Client: Which surface of the target, a TfoX family protein from Pseudomonadota, does my helical minibinder cover?

Target sequence: MPTKSAPPANRQFADYCCDLLSTQGPCVPKRMFGGWGIAIDGMTLAIIADVGGGEKLWLKGDEEARARFEAAGCERFTYQMKDRLASMGYYTAPEEAMDSQDAMRPWAQLALECALRARVAKPSKAAAKRAPARKPAAKASRKSPQASAKAKR

Starting binder: SEEEFEEEVYELYRTYMELEDLGEELIEFFEENGDEEKVAELDRLGRELFSIMSKPPTRATIREQRRRLRRIMRELRRLRREMRRAQQ

The predicted pose of the binder on its target:
């Protein structure tokens, strides 16, 4: 009758979710305040938390990605104020994405894009760790604005 | 007024971000030090935080949500004092 030989633990689900997200690179589970985080290169890609409906995987999102998550019917974990704080929020993936790496891949990629944007917006914390020299000095930043506009499809 | 509500929502999310940062620092410290009691307490506080933040605030709920976040902040600050004493 009991199918588990050991008690179910947040760690086991975290390991499973790391495997699902690993198309983006090596993911590690990280104990977080209130649950688990799943990190790649020190960036949080997702969190695992139980808010009353059981443990769920919540992918990192932001305002740019919001429309894509919502168009797929994904549930949002936190609400963000667009005009006052850097955009933050977490979303479920579609149910089918939990079934395989291939199904999760586009959502994992989206979450990584959001995590990268968050690192750029608040580099002091992540950059103090071992951030590579991603951007040169500000003198070259003029190219980025027009390039980023073409990425929304 | 509408401006007051929006300011309260802003402060709610700002407090949430502070709690997340501080809670992360504390659980990393106490887990590394093998203090299972503090880790369990932090895990419970963090689960409460996520539960509070899982729904958008409304005019009817915002004061209670903020009160609960401030309580969690007081608990984390107490734990931070314990961490700092242990580091000395």
């Amino acid at each position: 009758m009991p199918t588990k030989s050991a008690p179910p633990a947040n760690r086991q689900f975290a390991d499973y979710c790391c495997d699902l997200l690993s198309t983006q690179g090596p993911c590690v589970p990280k104990r977080m305040f209130g649950g688990w985080g799943i990190a790649i290169d020190g960036m949080t890609l997702a969190i695992i938390a139980d808010v009353g409906g059981g443990e769920k995987l919540w992918l990192k999102g932001d305002e740019e990605a919001r429309a894509r998550f919502e168009a797929a019917g994904c549930e949002r974990f936190t609400y963000q104020m667009k005009d006052r704080l850097a955009s933050m929020g977490y979303y479920t993936a579609p149910e089918e994405a939990m079934d395989s790496q291939d199904a999760m891949r586009p959502w994992a990629q989206l979450a990584l894009e959001c995590a990268l944007r968050a690192r750029v917006a608040k580099p002091s914390k992540a950059a103090a760790k071992r951030a590579p020299a991603r951007k040169p000095a500000a003198k070259a930043s003029r190219k980025s604005p027009q390039a980023s506009a073409k990425a929304k499809r | 007024s509408e401006e007051e509500f929006e300011e309260e929502v802003y402060e709610l999310y700002r407090t949430y971000m502070e709690l997340e940062d501080l809670g992360e620092e504390l659980i990393e410290f106490f887990e590394e030090n093998g203090d299972e009691e503090k880790v369990a307490e932090l895990d419970r506080l963090g689960r409460e935080l996520f539960s509070i933040m899982s729904k958008p605030p409304t005019r009817a709920t915002i004061r209670e949500q903020r009160r609960r976040l401030r309580r969690i902040m007081r608990e984390l600050r107490r734990l931070r004092r314990e961490m700092r004493r242990a580091q000395q």

Consultant: Mostly strands and loops, including the target's Lys30 to Gly34 and Phe77 to Met88. Every structure and binding change here is a computed prediction, not an observation. Each variant is compared with the parent sequence, the best design so far.

Client: In binder helix 2, Gly46 grazes target Phe33 and Gly34, while Ser51 has no steady contact. Is G46A with S51D a gain or a loss?

Consultant: A large predicted loss, with no reliable pose. Alanine may crowd the target's loop, though the aspartate could also be responsible.

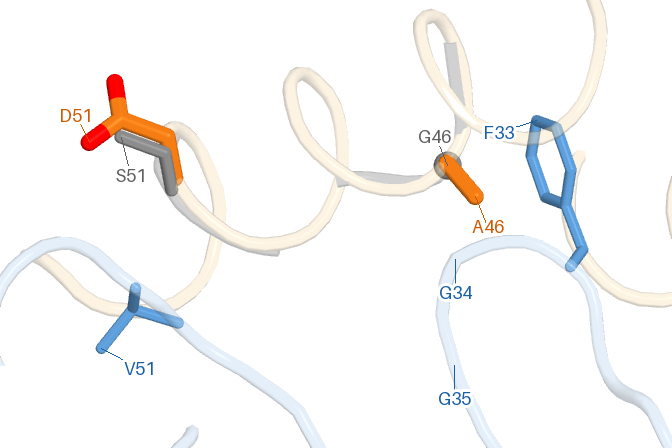
G46A and S51D on the parent's pose near target Phe33, Gly34 and Val51, with old side chains gray, new ones orange and target residues blue. These views use one predicted model apiece and draw its polar contacts as dashes; a bond that most other predictions lack is treated as absent in the text.

Client: Ile27, in helix 1, rests against target Arg31, Met32 and Phe33; Leu45, in helix 2, against Phe33. Do I27M and L45A help or hurt?

Consultant: Neither, by prediction, so the parent stays. The binder shifts, with Met27 keeping only target Met32 and Ala45 still reaching Phe33. Neither original side chain seems essential.

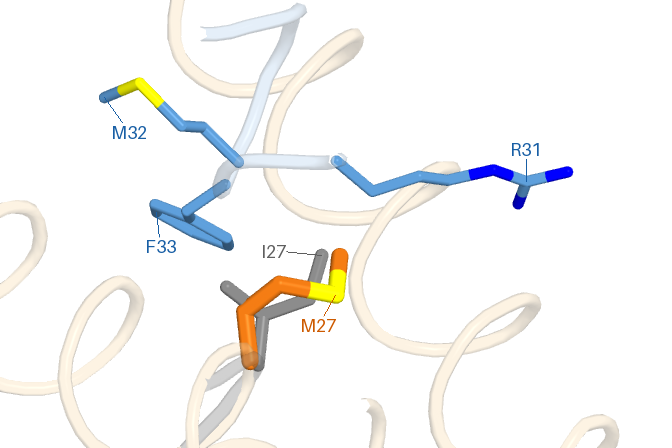
I27M near target Arg31, Met32 and Phe33, with the old binder laid onto the new pose.

Client: Helix 1's Met17 and Glu20 lack steady contacts. How do M17K and E20F alter the interaction?

Consultant: It is enhanced in the model, and both swaps carry forward. Phe20 meets target Met32 and Met88, while Lys17 touches Met88 despite the like charge of target Lys122 nearby. A ring probably suits this greasy patch better than a carboxylate, though neither swap is tested alone.

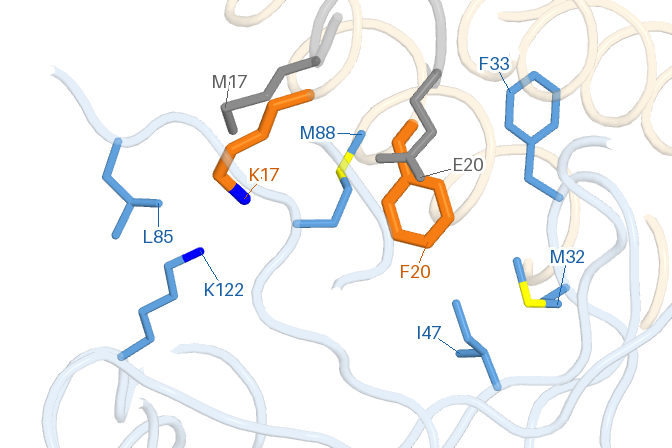
E20F and M17K near target Met32, Phe33, Met88 and Lys122.

Client: Further along, Gly23 brushes target Phe33; Glu24 touches Met32 and Phe33, hydrogen-bonding to the latter's backbone. Is G23T with E24I an upgrade?

Consultant: Yes, a predicted upgrade, and the new parent sequence. The pose shifts: Thr23 and Ile24 both contact target Phe33, Ile24 adds Tyr90, and binder Phe20 gains Phe33 and Phe77. Extra nonpolar packing plausibly outweighs the lost hydrogen bond.

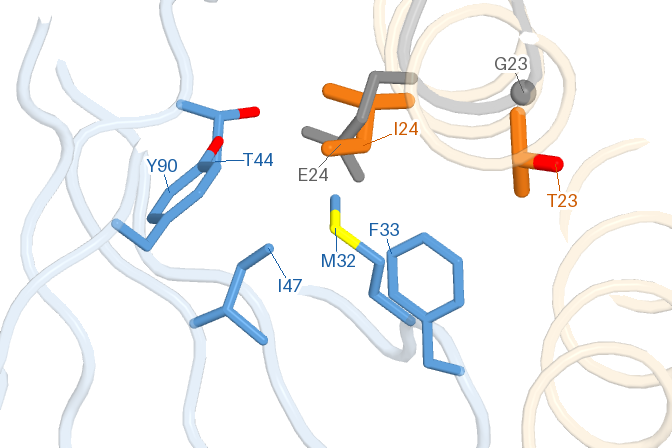
E24I and G23T near target Phe33, Thr44 and Tyr90, with the old binder laid onto the new pose.

Client: Helix 1's Glu28 hydrogen-bonds to target Thr44's side chain and backbone; Gly46 skims Phe33. Do E28A and G46E make binding tighter or looser?

Consultant: Much looser, as modelled, without a dependable pose. Alanine cannot make those bonds, and glutamate may not fit at 46; either could suffice.

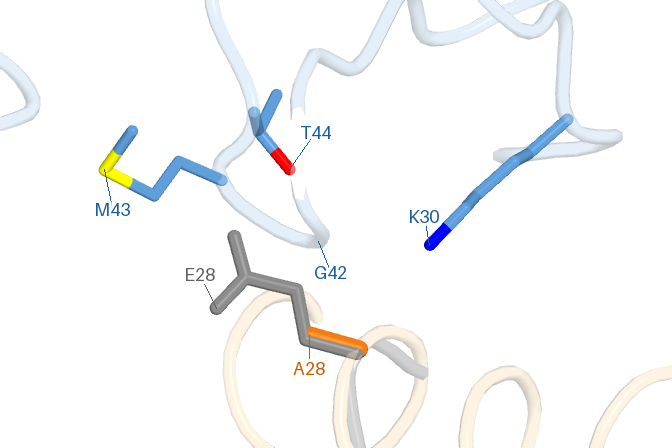
E28A on the parent's pose near target Lys30 and Thr44.

Client: In helix 1, Tyr13 lies against target Tyr79 and Leu85, and Lys17 against Ser87 and Met88. Is Y13W with K17S worse than the parent?

Consultant: Yes, it is predicted to be far worse. Trp13 contacts target Tyr79, Ala86 and Met88; Ser17 touches Met88 and hydrogen-bonds to Ser87's backbone. The binder moves, perhaps to accommodate the larger ring, and its Tyr16 leaves target Tyr79.

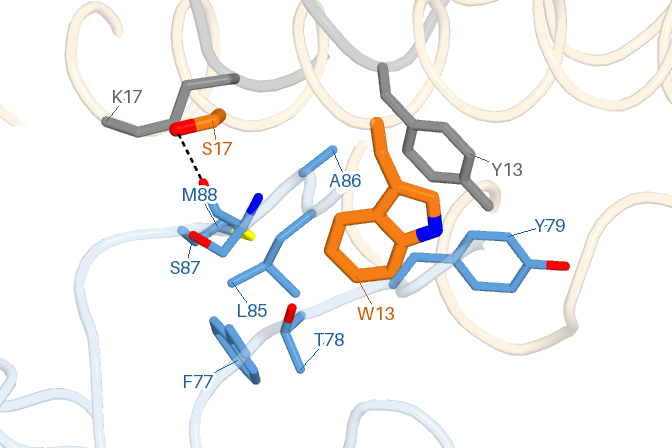
Y13W and K17S near target Tyr79, Leu85, Ser87 and Met88.

Client: Helix 2's Asp43 touches target Arg31 and hydrogen-bonds to the Phe33 and Gly34 backbone. Arg47 touches Gly34, close to Arg31's like charge. Gain or loss for D43M with R47I?

Consultant: A heavy computed loss, leaving the placement uncertain. Losing aspartate's hydrogen bonds may cost more than relieving the repulsion returns.

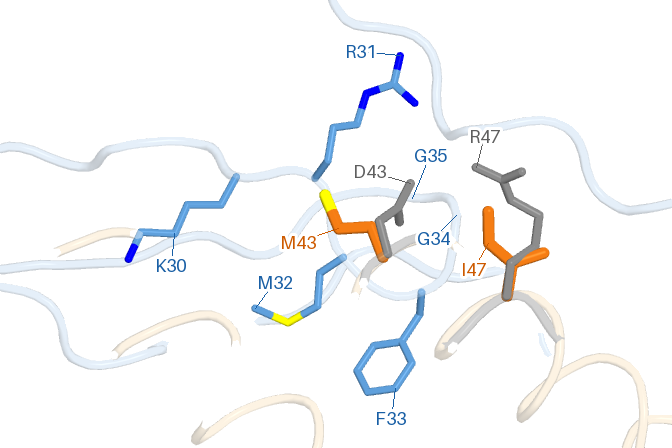
D43M and R47I on the parent's pose near target Arg31, Phe33 and Gly34.

Client: Glu7, early in helix 1, forms a salt bridge with target Arg84; Lys17 lies along Ser87 and Met88. Do E7D and K17V help or hurt?

Consultant: They hurt badly in the prediction. Val17 keeps both contacts, but Asp7 scarcely reaches target Arg84. Aspartate may be too short, and valine is also a poor helix former.

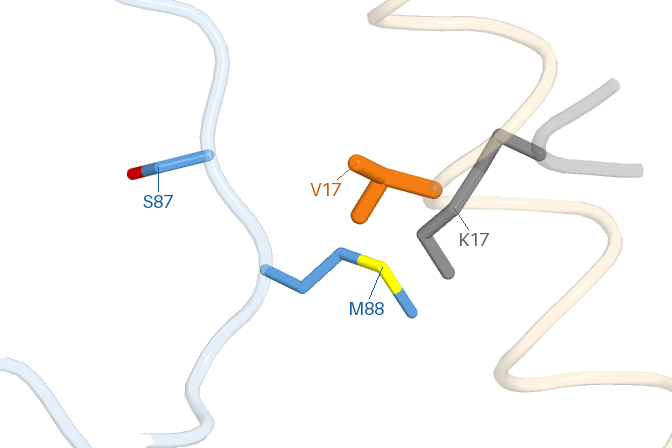
K17V beside target Ser87 and Met88.

Client: Phe20 sits among target Phe33, Ile47, Phe77, Met88 and Tyr90; helix 2's Val39 grazes Arg31. What do F20V and V39W do to the interaction?

Consultant: It is sharply diminished in the model, and no convincing pose emerges. Valine probably underfills that hydrophobic pocket, though the bulky tryptophan may contribute.

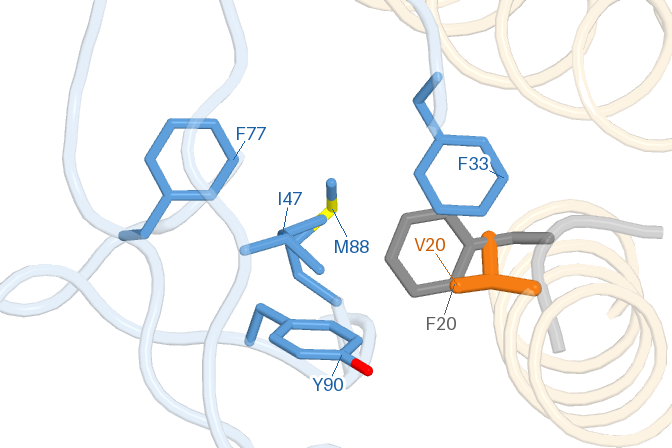
F20V among target Phe33, Ile47, Phe77, Met88 and Tyr90.

Client: In helix 2, Phe50 contacts target Phe33, Val51 and Phe77, while Ser54 holds nothing steadily. Is F50I with S54A an upgrade?

Consultant: Yes, a computed upgrade, and both join the parent sequence. Ile50 keeps only target Phe33, Ala54 picks up Val51, and helix 1 gains contacts with Gln80, Met81 and Leu85. Smaller nonpolar groups here may let the binder settle better.

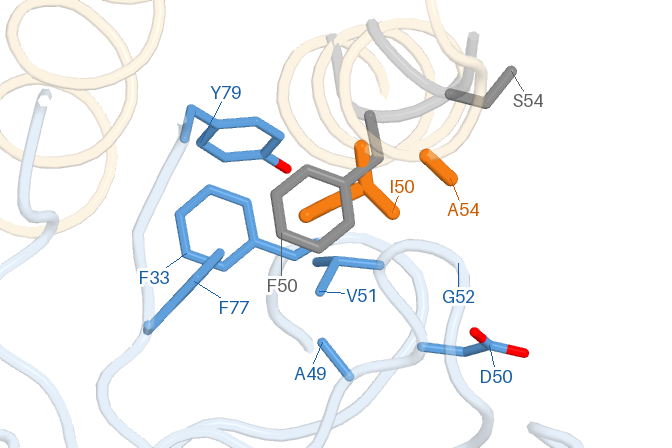
F50I and S54A near target Phe33, Val51 and Phe77.

Client: Glu7 pairs with target Arg84, and helix 1's Glu31 leans on Lys30. Tighter or looser with E7L and E31L?

Consultant: The expected binding is far looser. Leu31 still touches target Lys30, but Leu7 finds no partner, and binder Glu6 loses its salt bridge to Lys82. These basic residues seem to favor acidic neighbors.

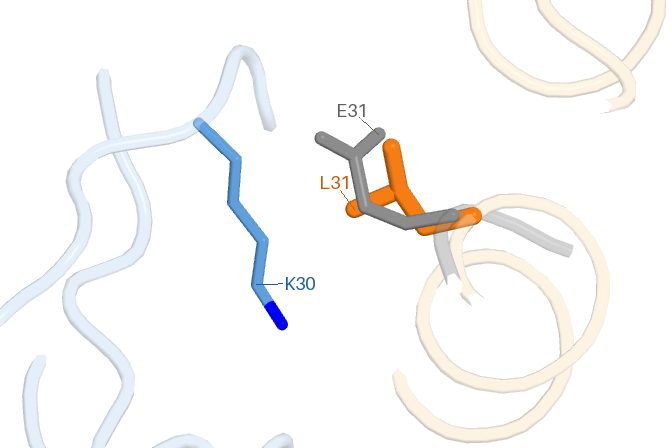
E31L beside target Lys30.

Client: Thr23 touches target Phe33, and Ala54 touches Val51. Is T23Y with A54F worse?

Consultant: Yes, much worse by prediction. Tyr23 adds target Met32 and a hydrogen bond to Phe33's backbone; Phe54 adds Phe77 and Thr78. But the pose changes and helix 1 loses Gln80, Met81 and Leu85, suggesting the rings push it out of place.

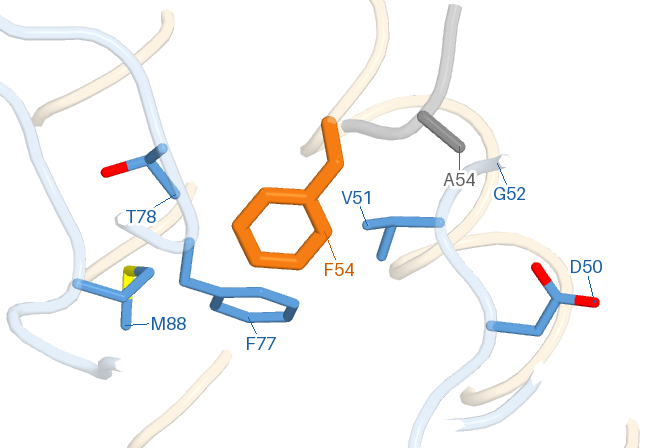
A54F near target Val51, Phe77 and Thr78.

Client: Helix 1's Thr15 has no steady partner. Helix 2's Met53 contacts target Phe77 and Tyr79, with a backbone hydrogen bond to Tyr79. Are T15E and M53Y a gain or a loss?

Consultant: A large modelled loss. Glu15 stays unengaged, while Tyr53 trades target Tyr79 for Val51 and Thr78, bonding to Thr78's backbone and keeping Phe77. Binder Tyr16 also leaves Tyr79, so flexible methionine probably fits this spot better.

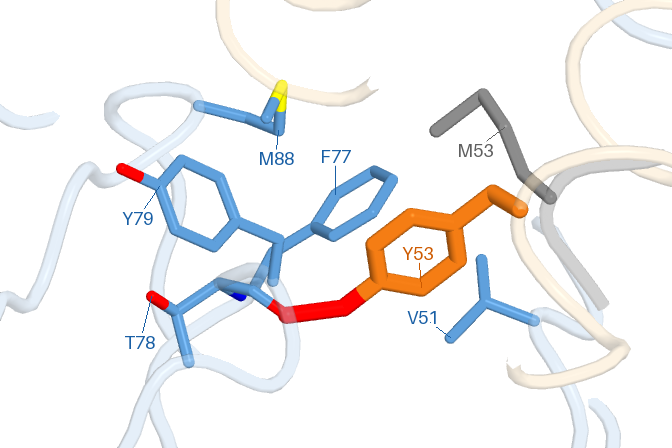
M53Y near target Val51, Phe77, Thr78 and Tyr79.

Client: Glu28 bonds to target Thr44, and helix 2's Leu49 just brushes Phe33. Do E28P and L49S help or hurt?

Consultant: They are predicted to hurt greatly, with no trustworthy pose. Proline forfeits the hydrogen bonds and may kink helix 1; serine may weaken the binder's own packing.

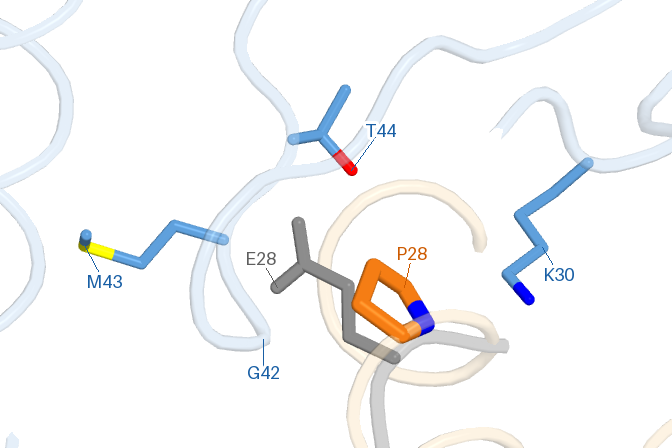
E28P near target Lys30 and Thr44.

Client: Tyr13 now covers target Tyr79, Gln80 and Met81; Phe20 meets Phe33, Phe77, Met88 and Tyr90. How do Y13N and F20Y change the interaction?

Consultant: The model has it greatly diminished and cannot place the binder confidently. Asparagine gives up a broad packing surface, and tyrosine may bury an unpaired hydroxyl.

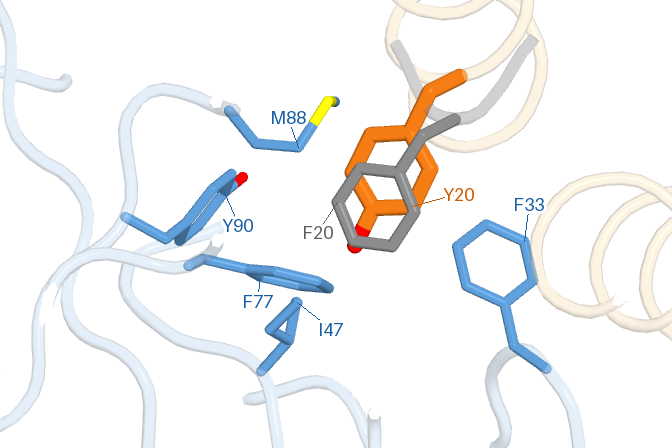
F20Y among target Phe33, Phe77, Met88 and Tyr90.

Client: Helix 1's Val9 touches target Met81. Is V9Y together with F20Y, in that same pocket, an upgrade?

Consultant: No, a steep predicted downgrade, again with no settled pose. The shared swap casts suspicion on the hydroxyl at 20, though Tyr9 could crowd target Met81.

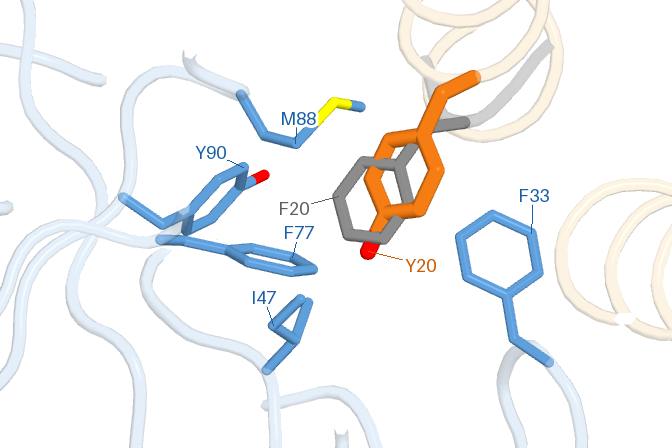
F20Y near target Phe33, Ile47, Phe77, Met88 and Tyr90.

Client: With Phe20 in its pocket and Glu28 bonded to target Thr44, do F20R and E28M tighten or loosen binding?

Consultant: They loosen it greatly in the model, and the placement is unresolved. Arginine would bring charge into a hydrophobic site, and methionine cannot replace glutamate's hydrogen bonds.

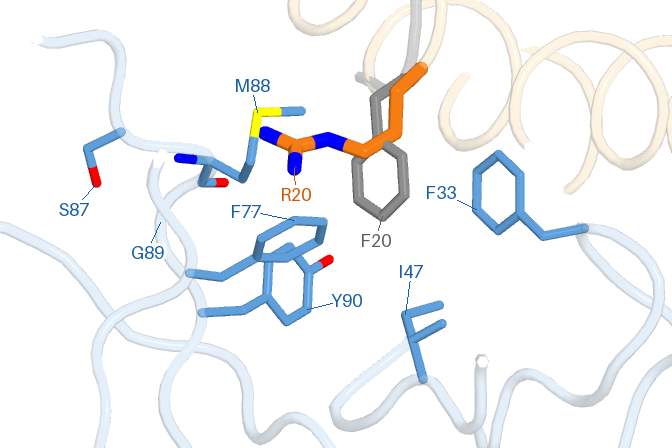
F20R on the parent's pose near target Phe33, Phe77, Met88 and Tyr90.

Client: Thr23 rests on target Phe33, and Met53 on Phe77 and Tyr79. Is T23L with M53F worse?

Consultant: Yes, the computed binding is far worse. Leu23 keeps target Phe33, but Phe53 only grazes Val51, abandoning Phe77 and Tyr79. As with tyrosine, a rigid ring seems to suit position 53 poorly.

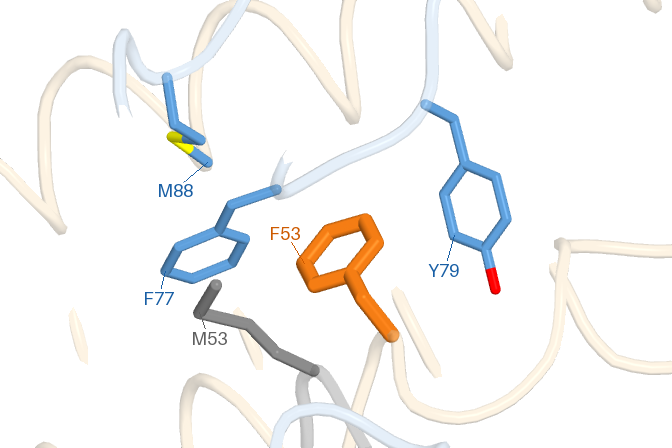
M53F near target Phe77, Tyr79 and Met88.

Client: Which design is best overall?

Consultant: The one carrying M17K, E20F, G23T, E24I, F50I and S54A. It is predicted to bind far better than the start, with a confidently modelled interface.

Final binder: SEEEFEEEVYELYRTYKELFDLTIELIEFFEENGDEEKVAELDRLGRELISIMAKPPTRATIREQRRRLRRIMRELRRLRREMRRAQQ

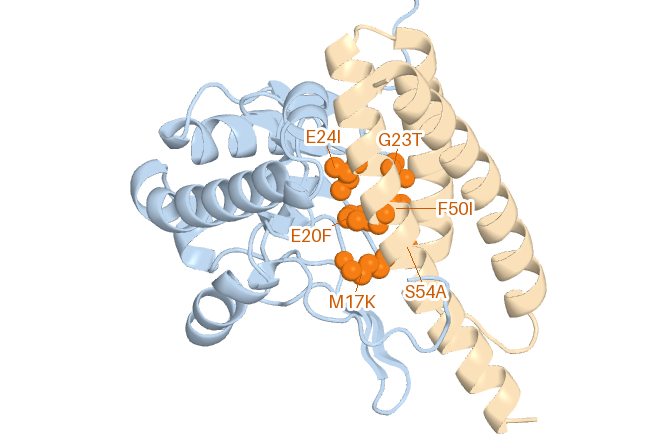
The final complex, target pale blue and binder pale orange, with side chains changed from the start as orange spheres.

Client: What does this target want from a binder?

Consultant: Swaps come in pairs, so individual roles are inferences. The predictions favor phenylalanine at binder position 20, among target Phe33, Phe77, Met88 and Tyr90, with modest side chains at 23, 24 and 50 around Phe33. They favor binder Tyr13 and flexible Met53 on target Tyr79, Lys17 along Met88, and small Ala54 against Val51.

Around that core, they favor acidic binder residues: Glu6 for target Lys82, Glu7 for Arg84, Glu28 for Thr44 and Asp43 for Arg31. They argue against removing those acids, enlarging binder Gly46, putting small or polar groups at 20, or adding rings at 23, 53 and 54, even where a ring makes new contacts.